Student: The target is Ribonuclease VapC from Spirochaetales, and the binder is a nanobody. Both are numbered sequentially along the chain shown.
Target sequence: MIIVLDASAGIEVALSREGAEIYERKIEKASKVITSELYKAETANVLWKYAMAGLLSKEEVQKRLKYCDELIDEYIDISENNEEALNEGIRIKHSVYDLLYLVIARRNGAILLTQDKKLKTIAKEIGVEIE
Starting nanobody: EVQLVESGGGLVQPGGSLRLSCTTSTSGIILDGVGWYRQAPGKQRELVASITRSGTTNYADSMKGRFTISRDNARNTVFLEMNNLTTEDTAVYYCNALYLNSSFDLLDYWGQGTQVTVSS
All the structures here are computer models, and every verdict on binding comes from scoring a predicted interface, not from a measurement. In the first round, glycine takes the place of Phe104 in the binder's CDR3. Where does that variant stand relative to the template?

Tutor: Level with it, by prediction, so the template keeps Phe104. That side chain packs on the target's Ala7, Ser8, Glu42 and Val46, and glycine gives all of this up. What survives is the hydrogen bond from the binder's own backbone at 104 to target Lys49. Binder Ser50 and Asn58 also gain hydrogen bonds to the backbone of target Gly54, which may offset the lost packing.

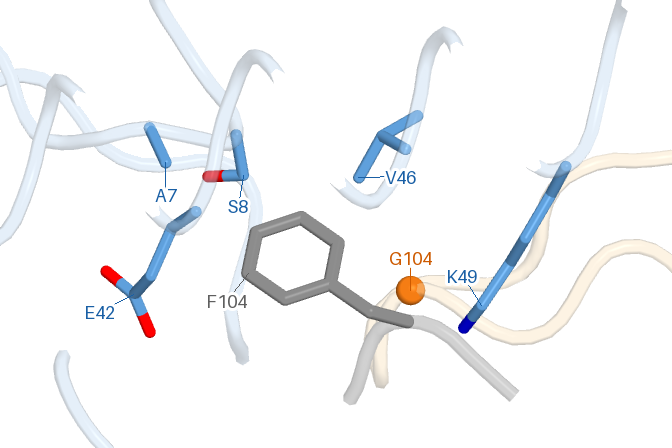
Glycine in place of Phe104, with the old side chain gray, the new residue orange and target residues Ala7, Ser8, Glu42, Val46 and Lys49 blue. Throughout, dashed lines are the polar contacts of just the one model drawn; the text follows the consensus of the predictions, so the two can differ.

Student: Next, threonine in place of Ile30, in CDR1. Does it retain, exceed or fall short of the template's binding?

Tutor: It is predicted to exceed it, so Thr30 joins the template. Ile30 rests against target Glu18, while Thr30 makes only slight contact there. A likely reason is polarity: a greasy side chain gains little beside a charged one, and threonine is more at home. The hydrogen bonds from binder Ser50 and Asn58 to the backbone of Gly54 also appear in this model.

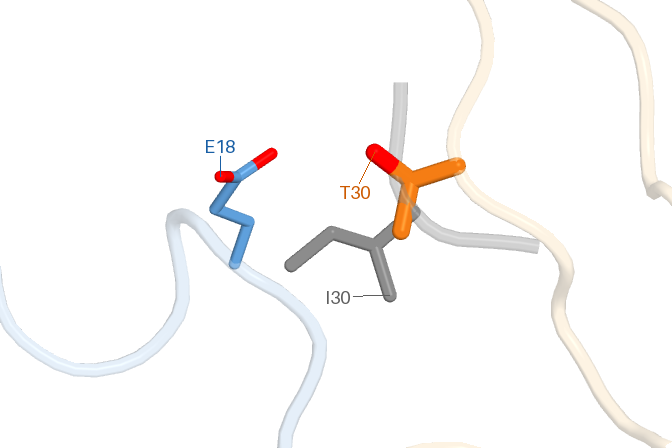
Threonine in place of Ile30, near target Glu18.

Student: Now leucine in place of Asp105, in CDR3. How does that alter the way the binder recognises the target?

Tutor: Recognition worsens greatly in the prediction, and Asp105 stays. The aspartate only grazes target Lys49, and the model can't place the leucine with any certainty. Losing a negative charge near a positive lysine probably hurts, though such a thin contact doesn't fully explain so large a drop.

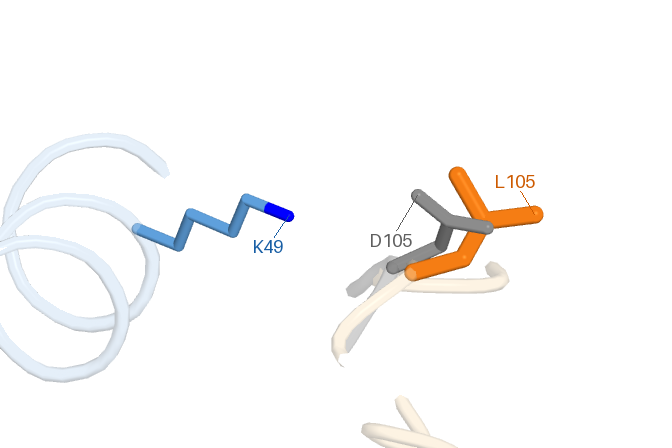
Leucine in place of Asp105, near target Lys49.

Student: The next round has two substitutions: asparagine in place of Thr52 in CDR2, and tyrosine in place of Phe104. How is the favourability of binding affected?

Tutor: It is expected to go down, so neither is kept. Thr52 packs on target Leu55, and Phe104 packs on Ala7, Ser8 and Val46. Neither replacement settles into a position the model trusts. Asparagine, being more polar than threonine, may suit Leu55 less well, but the pair was tried together, so the blame can't be divided.

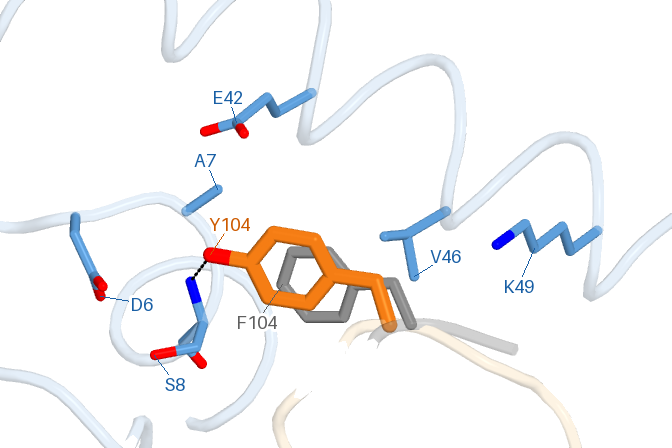
Tyrosine in place of Phe104, with target residues Asp6, Ala7, Ser8, Glu42, Val46 and Lys49.

Student: Staying in CDR2, put tyrosine in place of Arg53. Does that favour binding or disfavour it?

Tutor: It favours it, by prediction, and Tyr53 enters the template. Arg53 lies against target Arg17, two positive charges side by side. Tyr53 packs on both Arg17 and Glu18 without that clash, and relief from the repulsion is the likely gain. Binder Leu100 also comes to pack on target Tyr50.

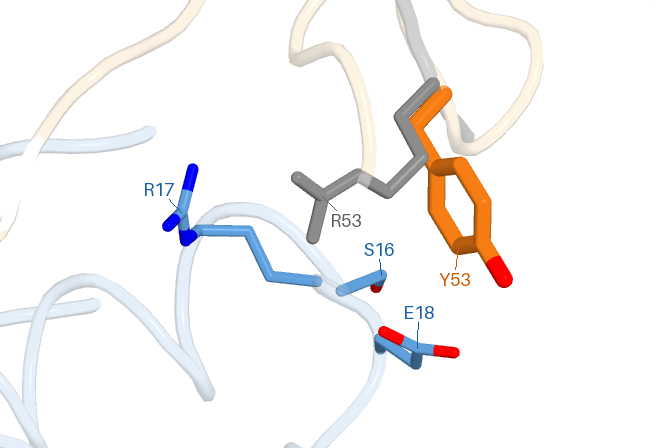
Tyrosine in place of Arg53, with target residues Ser16, Arg17 and Glu18.

Student: Two substitutions in CDR3 now: phenylalanine in place of Leu98, and serine in place of Asp108. Where does this variant stand against the template?

Tutor: Ahead of it, in the model's estimate, so both are carried forward. Phe98 packs on the same target residues as Leu98 did, Ala53 and Leu55. Position 108 has no steady contact with the target before or after. Binder Leu106 now packs on target Tyr50. Phenylalanine's larger greasy surface may help, but the round can't show which substitution matters.

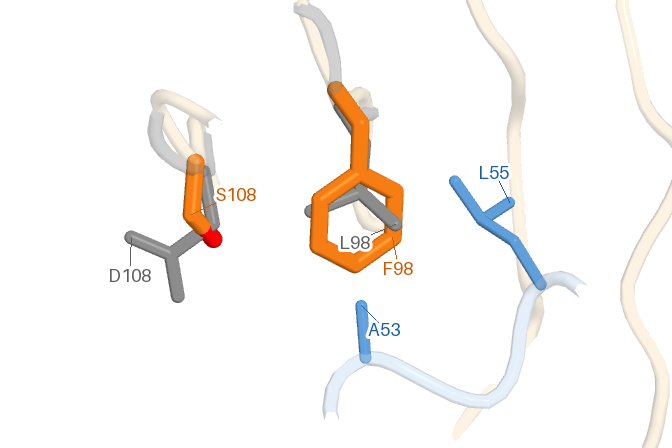
Phenylalanine in place of Leu98, with target residues Ala53 and Leu55; the round also puts serine in place of Asp108.

Student: Back to CDR1, with glycine in place of Asp32 and proline in place of Gly33. Does the variant retain, exceed or fall short of the template's binding?

Tutor: It falls short, by prediction, and both original residues stay. Asp32 forms a salt bridge with target Arg17 and also hydrogen-bonds to and packs on Tyr50. Gly32 has no side chain to do any of this. Pro33 does pack on Leu55, but binder Tyr37 and Ser50 lose their hydrogen bonds to the target's backbone at Ala53 and Gly54. The missing charge is a plausible cause, though the two substitutions aren't separated.

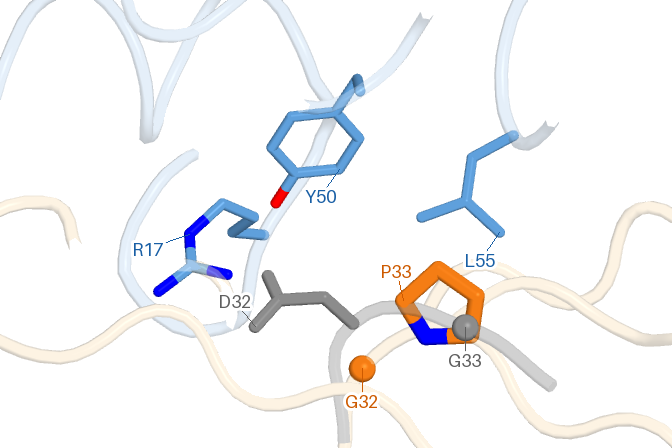
Glycine in place of Asp32 and proline in place of Gly33, with target residues Arg17, Tyr50 and Leu55.

Student: Then isoleucine in place of Phe98. How does recognition change?

Tutor: It is predicted to be unchanged, and the template keeps Phe98. Isoleucine packs on the same Ala53 and Leu55. Around it, binder Leu106 gains contact with Ala53, while Leu100 loses its packing on Arg17 and Val46. The likely lesson is that this spot accepts either greasy side chain, aromatic or not.

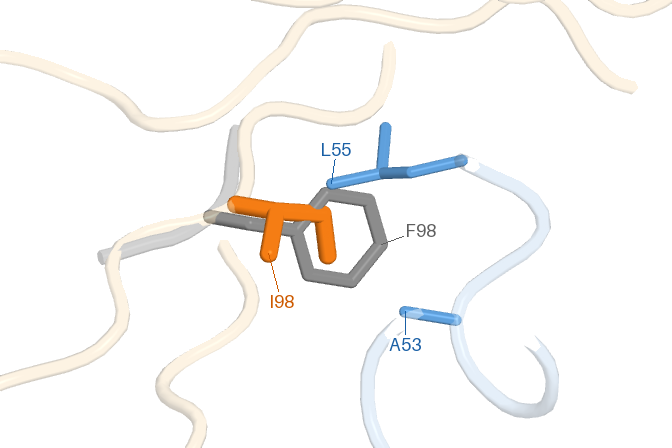
Isoleucine in place of Phe98, with target residues Ala53 and Leu55.

Student: Two charged residues next: lysine in place of Phe98, and aspartate in place of Leu100, also in CDR3. What happens to the favourability of binding?

Tutor: It goes down sharply in the prediction, and neither is kept. Lys98 still lies along Ala53 and Leu55. Asp100 gains a salt bridge with target Arg17 but gives up Leu100's packing on Arg17, Val46 and Tyr50. Binder Asp32 also loses its contacts with Tyr50. Charge placed against a largely greasy patch is probably costly, though the shares of the two can't be told apart.

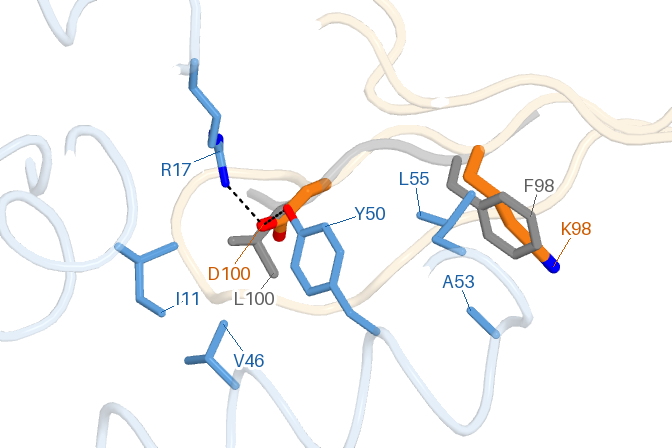
Lysine in place of Phe98 and aspartate in place of Leu100, with target residues Ile11, Arg17, Val46, Tyr50, Ala53 and Leu55.

Student: Isoleucine in place of Thr52 is next. Does it favour binding or disfavour it?

Tutor: It favours it, the model predicts, and Ile52 joins the template. Thr52 packs on target Leu55 alone, whereas Ile52 reaches Tyr50, Leu55 and Leu56. The extra greasy contact probably outweighs what is lost nearby, where binder Asp32 gives up its contacts with Tyr50 and Thr56 its packing on Leu56.

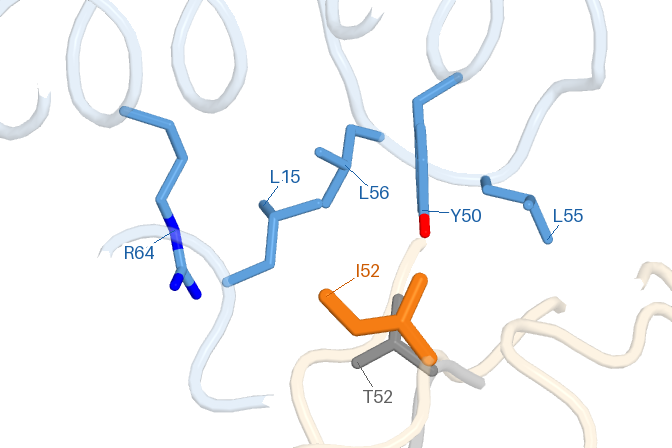
Isoleucine in place of Thr52, with target residues Leu15, Tyr50, Leu55, Leu56 and Arg64.

Student: Now glycine goes in at two CDR3 positions, in place of Ser102 and of Phe104. Where does that variant stand?

Tutor: Ahead of the template, by prediction, so both glycines are carried forward. Gly102 lightly touches target Ser8, Gln115 and Asp116, where Ser102 had no steady contact. Gly104 drops the packing on Ala7, Ser8 and Val46 but keeps its backbone hydrogen bond to Lys49. The contacts don't explain the gain. Glycine at 104 alone came out level on an earlier template, but that doesn't prove that position 102 deserves the credit.

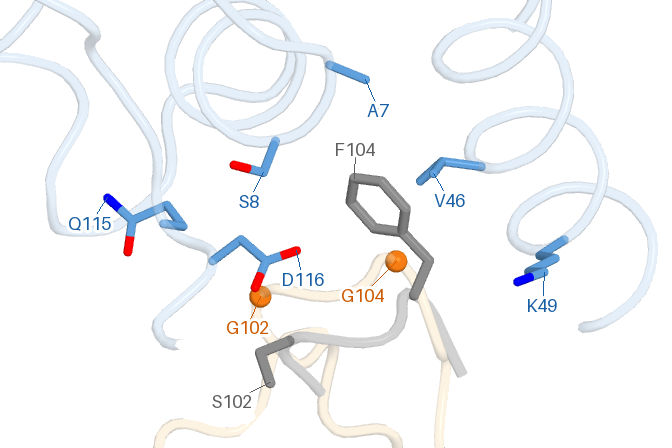
Glycine in place of Ser102 and of Phe104, with target residues Ala7, Ser8, Val46, Lys49, Gln115 and Asp116.

Student: Two tyrosines follow in the same loop, in place of Ser103 and Leu106. Is the template's binding retained, exceeded or not reached?

Tutor: The variant is predicted to fall far short, so Ser103 and Leu106 stay. Tyr103 packs on target Lys117. Tyr106 touches Val46 and Lys49 but loses Leu106's packing on Tyr50. Meanwhile binder Leu100 loses its backbone hydrogen bond to Arg17 and its packing on Arg17 and Val46. Perhaps the bulkier side chains disturb the loop, but the pair can't be untangled.

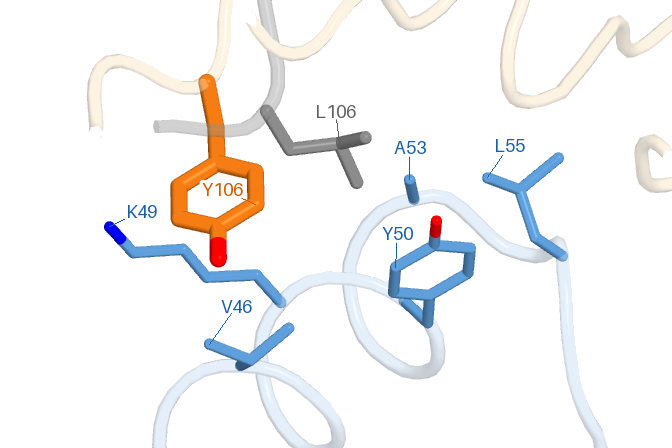
Tyrosine in place of Leu106, with target residues Val46, Lys49, Tyr50, Ala53 and Leu55.

Student: Next, threonine in place of Ile52, together with phenylalanine in place of Leu100. How does recognition change?

Tutor: It worsens, according to the prediction, and the template stays as it is. Thr52 scarcely meets Leu55 and Leu56 and no longer packs on Tyr50. Phe100 packs on Ser8, Ile11, Arg17 and Val46 and keeps the backbone hydrogen bond to Arg17, but it too leaves Tyr50. The smaller, more polar threonine may be the weak point, though phenylalanine's part is unknown.

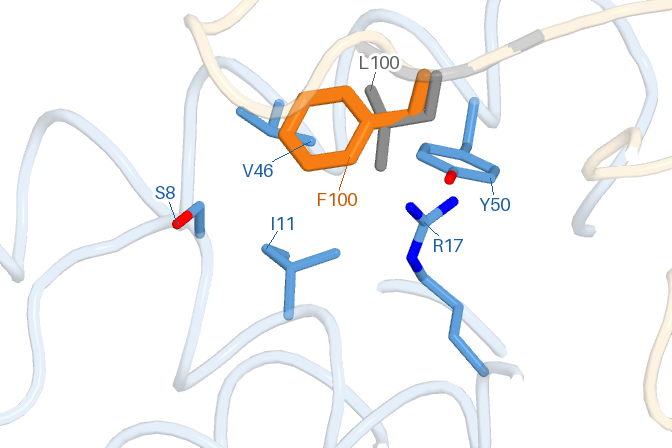
Phenylalanine in place of Leu100, with target residues Ser8, Ile11, Arg17, Val46 and Tyr50.

Student: Aspartate in place of Ser50, in CDR2. What does it do to the favourability of binding?

Tutor: It is predicted to go down, and Ser50 stays. The serine side chain hydrogen-bonds to the backbone of target Gly54 and packs on Leu55. Asp50 keeps only the packing, and binder Tyr37 loses its hydrogen bond to the backbone of Ala53. A new salt bridge between binder Asp105 and target Lys49 doesn't make up for it. Aspartate's bulk and charge probably fit less well here.

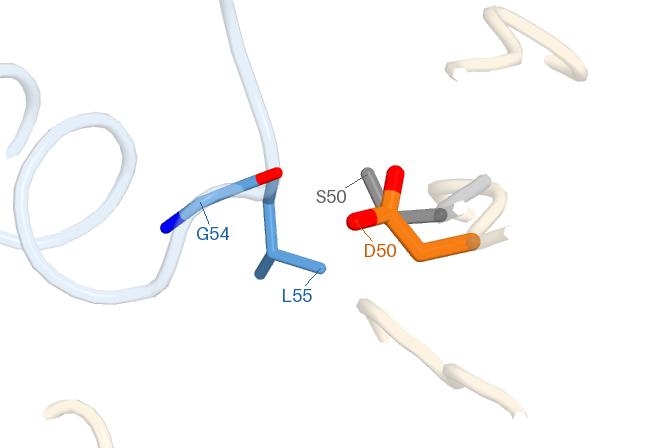
Aspartate in place of Ser50, with target residues Gly54 and Leu55.

Student: And isoleucine in place of Asp32, with tyrosine in place of Leu106. Is binding favoured or disfavoured?

Tutor: Strongly disfavoured, by prediction, so neither is kept. Ile32 packs on Tyr50 but can't form Asp32's salt bridge with Arg17. Tyr106 hydrogen-bonds to Arg17 yet loses the packing on Tyr50. Binder Thr30 and Leu100 also lose hydrogen bonds, to Glu18 and Arg17. The lost charge pairing is a likely factor, but the two changes came together.

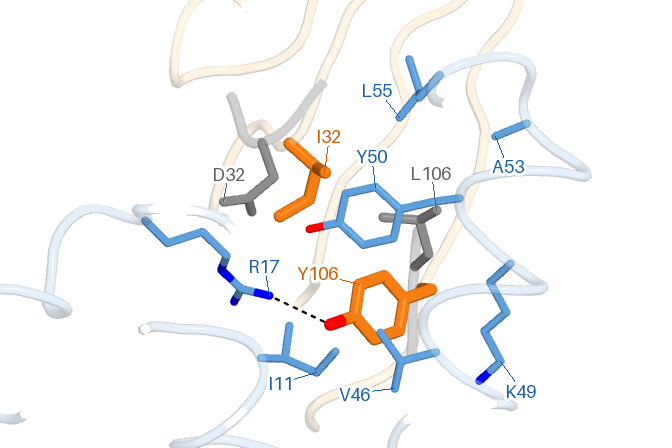
Isoleucine in place of Asp32 and tyrosine in place of Leu106, with target residues Ile11, Arg17, Val46, Lys49, Tyr50, Ala53 and Leu55.

Student: So which design ends up best?

Tutor: The template as it now stands, predicted to bind far better than the start. It carries Thr30, Ile52, Tyr53, Phe98, Gly102, Gly104 and Ser108.
Final nanobody: EVQLVESGGGLVQPGGSLRLSCTTSTSGITLDGVGWYRQAPGKQRELVASIIYSGTTNYADSMKGRFTISRDNARNTVFLEMNNLTTEDTAVYYCNAFYLNGSGDLLSYWGQGTQVTVSS

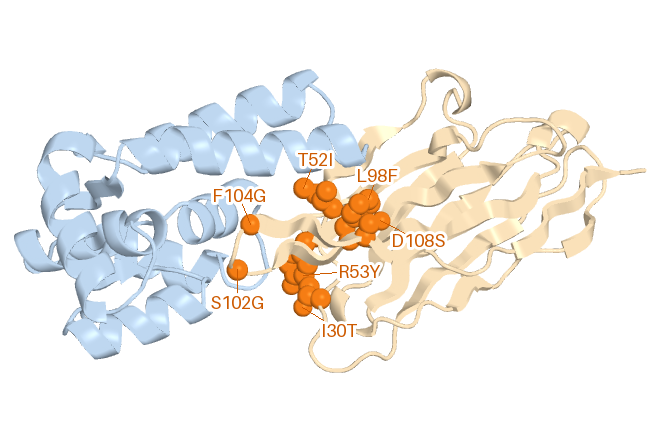
The whole final complex, target pale blue and binder pale orange, with the side chains that differ from the start as orange spheres.

Student: What does this target want from a binder, then?

Tutor: The predictions favor greasy side chains over the target's Tyr50, Ala53, Leu55 and Leu56. Isoleucine serves at binder position 52, phenylalanine or isoleucine at 98, and leucine at 100 and 106. Charge at 98 and 100 together is best avoided, as is tyrosine at 106, which did badly both times, though always with a partner.

Around target Arg17 and Glu18, they favor Asp32 for its salt bridge with Arg17, Tyr53 rather than another positive charge, and polar Thr30 rather than isoleucine. Both replacements of Asp32 came with a second change, so its importance is likely, not isolated. Small, polar Ser50 suits the backbone at Gly54 better than aspartate does.

Near Lys49, Asp105 is worth keeping. Position 104 seems to need no side chain, since its backbone makes the lasting hydrogen bond. Why glycine at 102 and 104 together helps, and whether serine at 108 matters, remains open.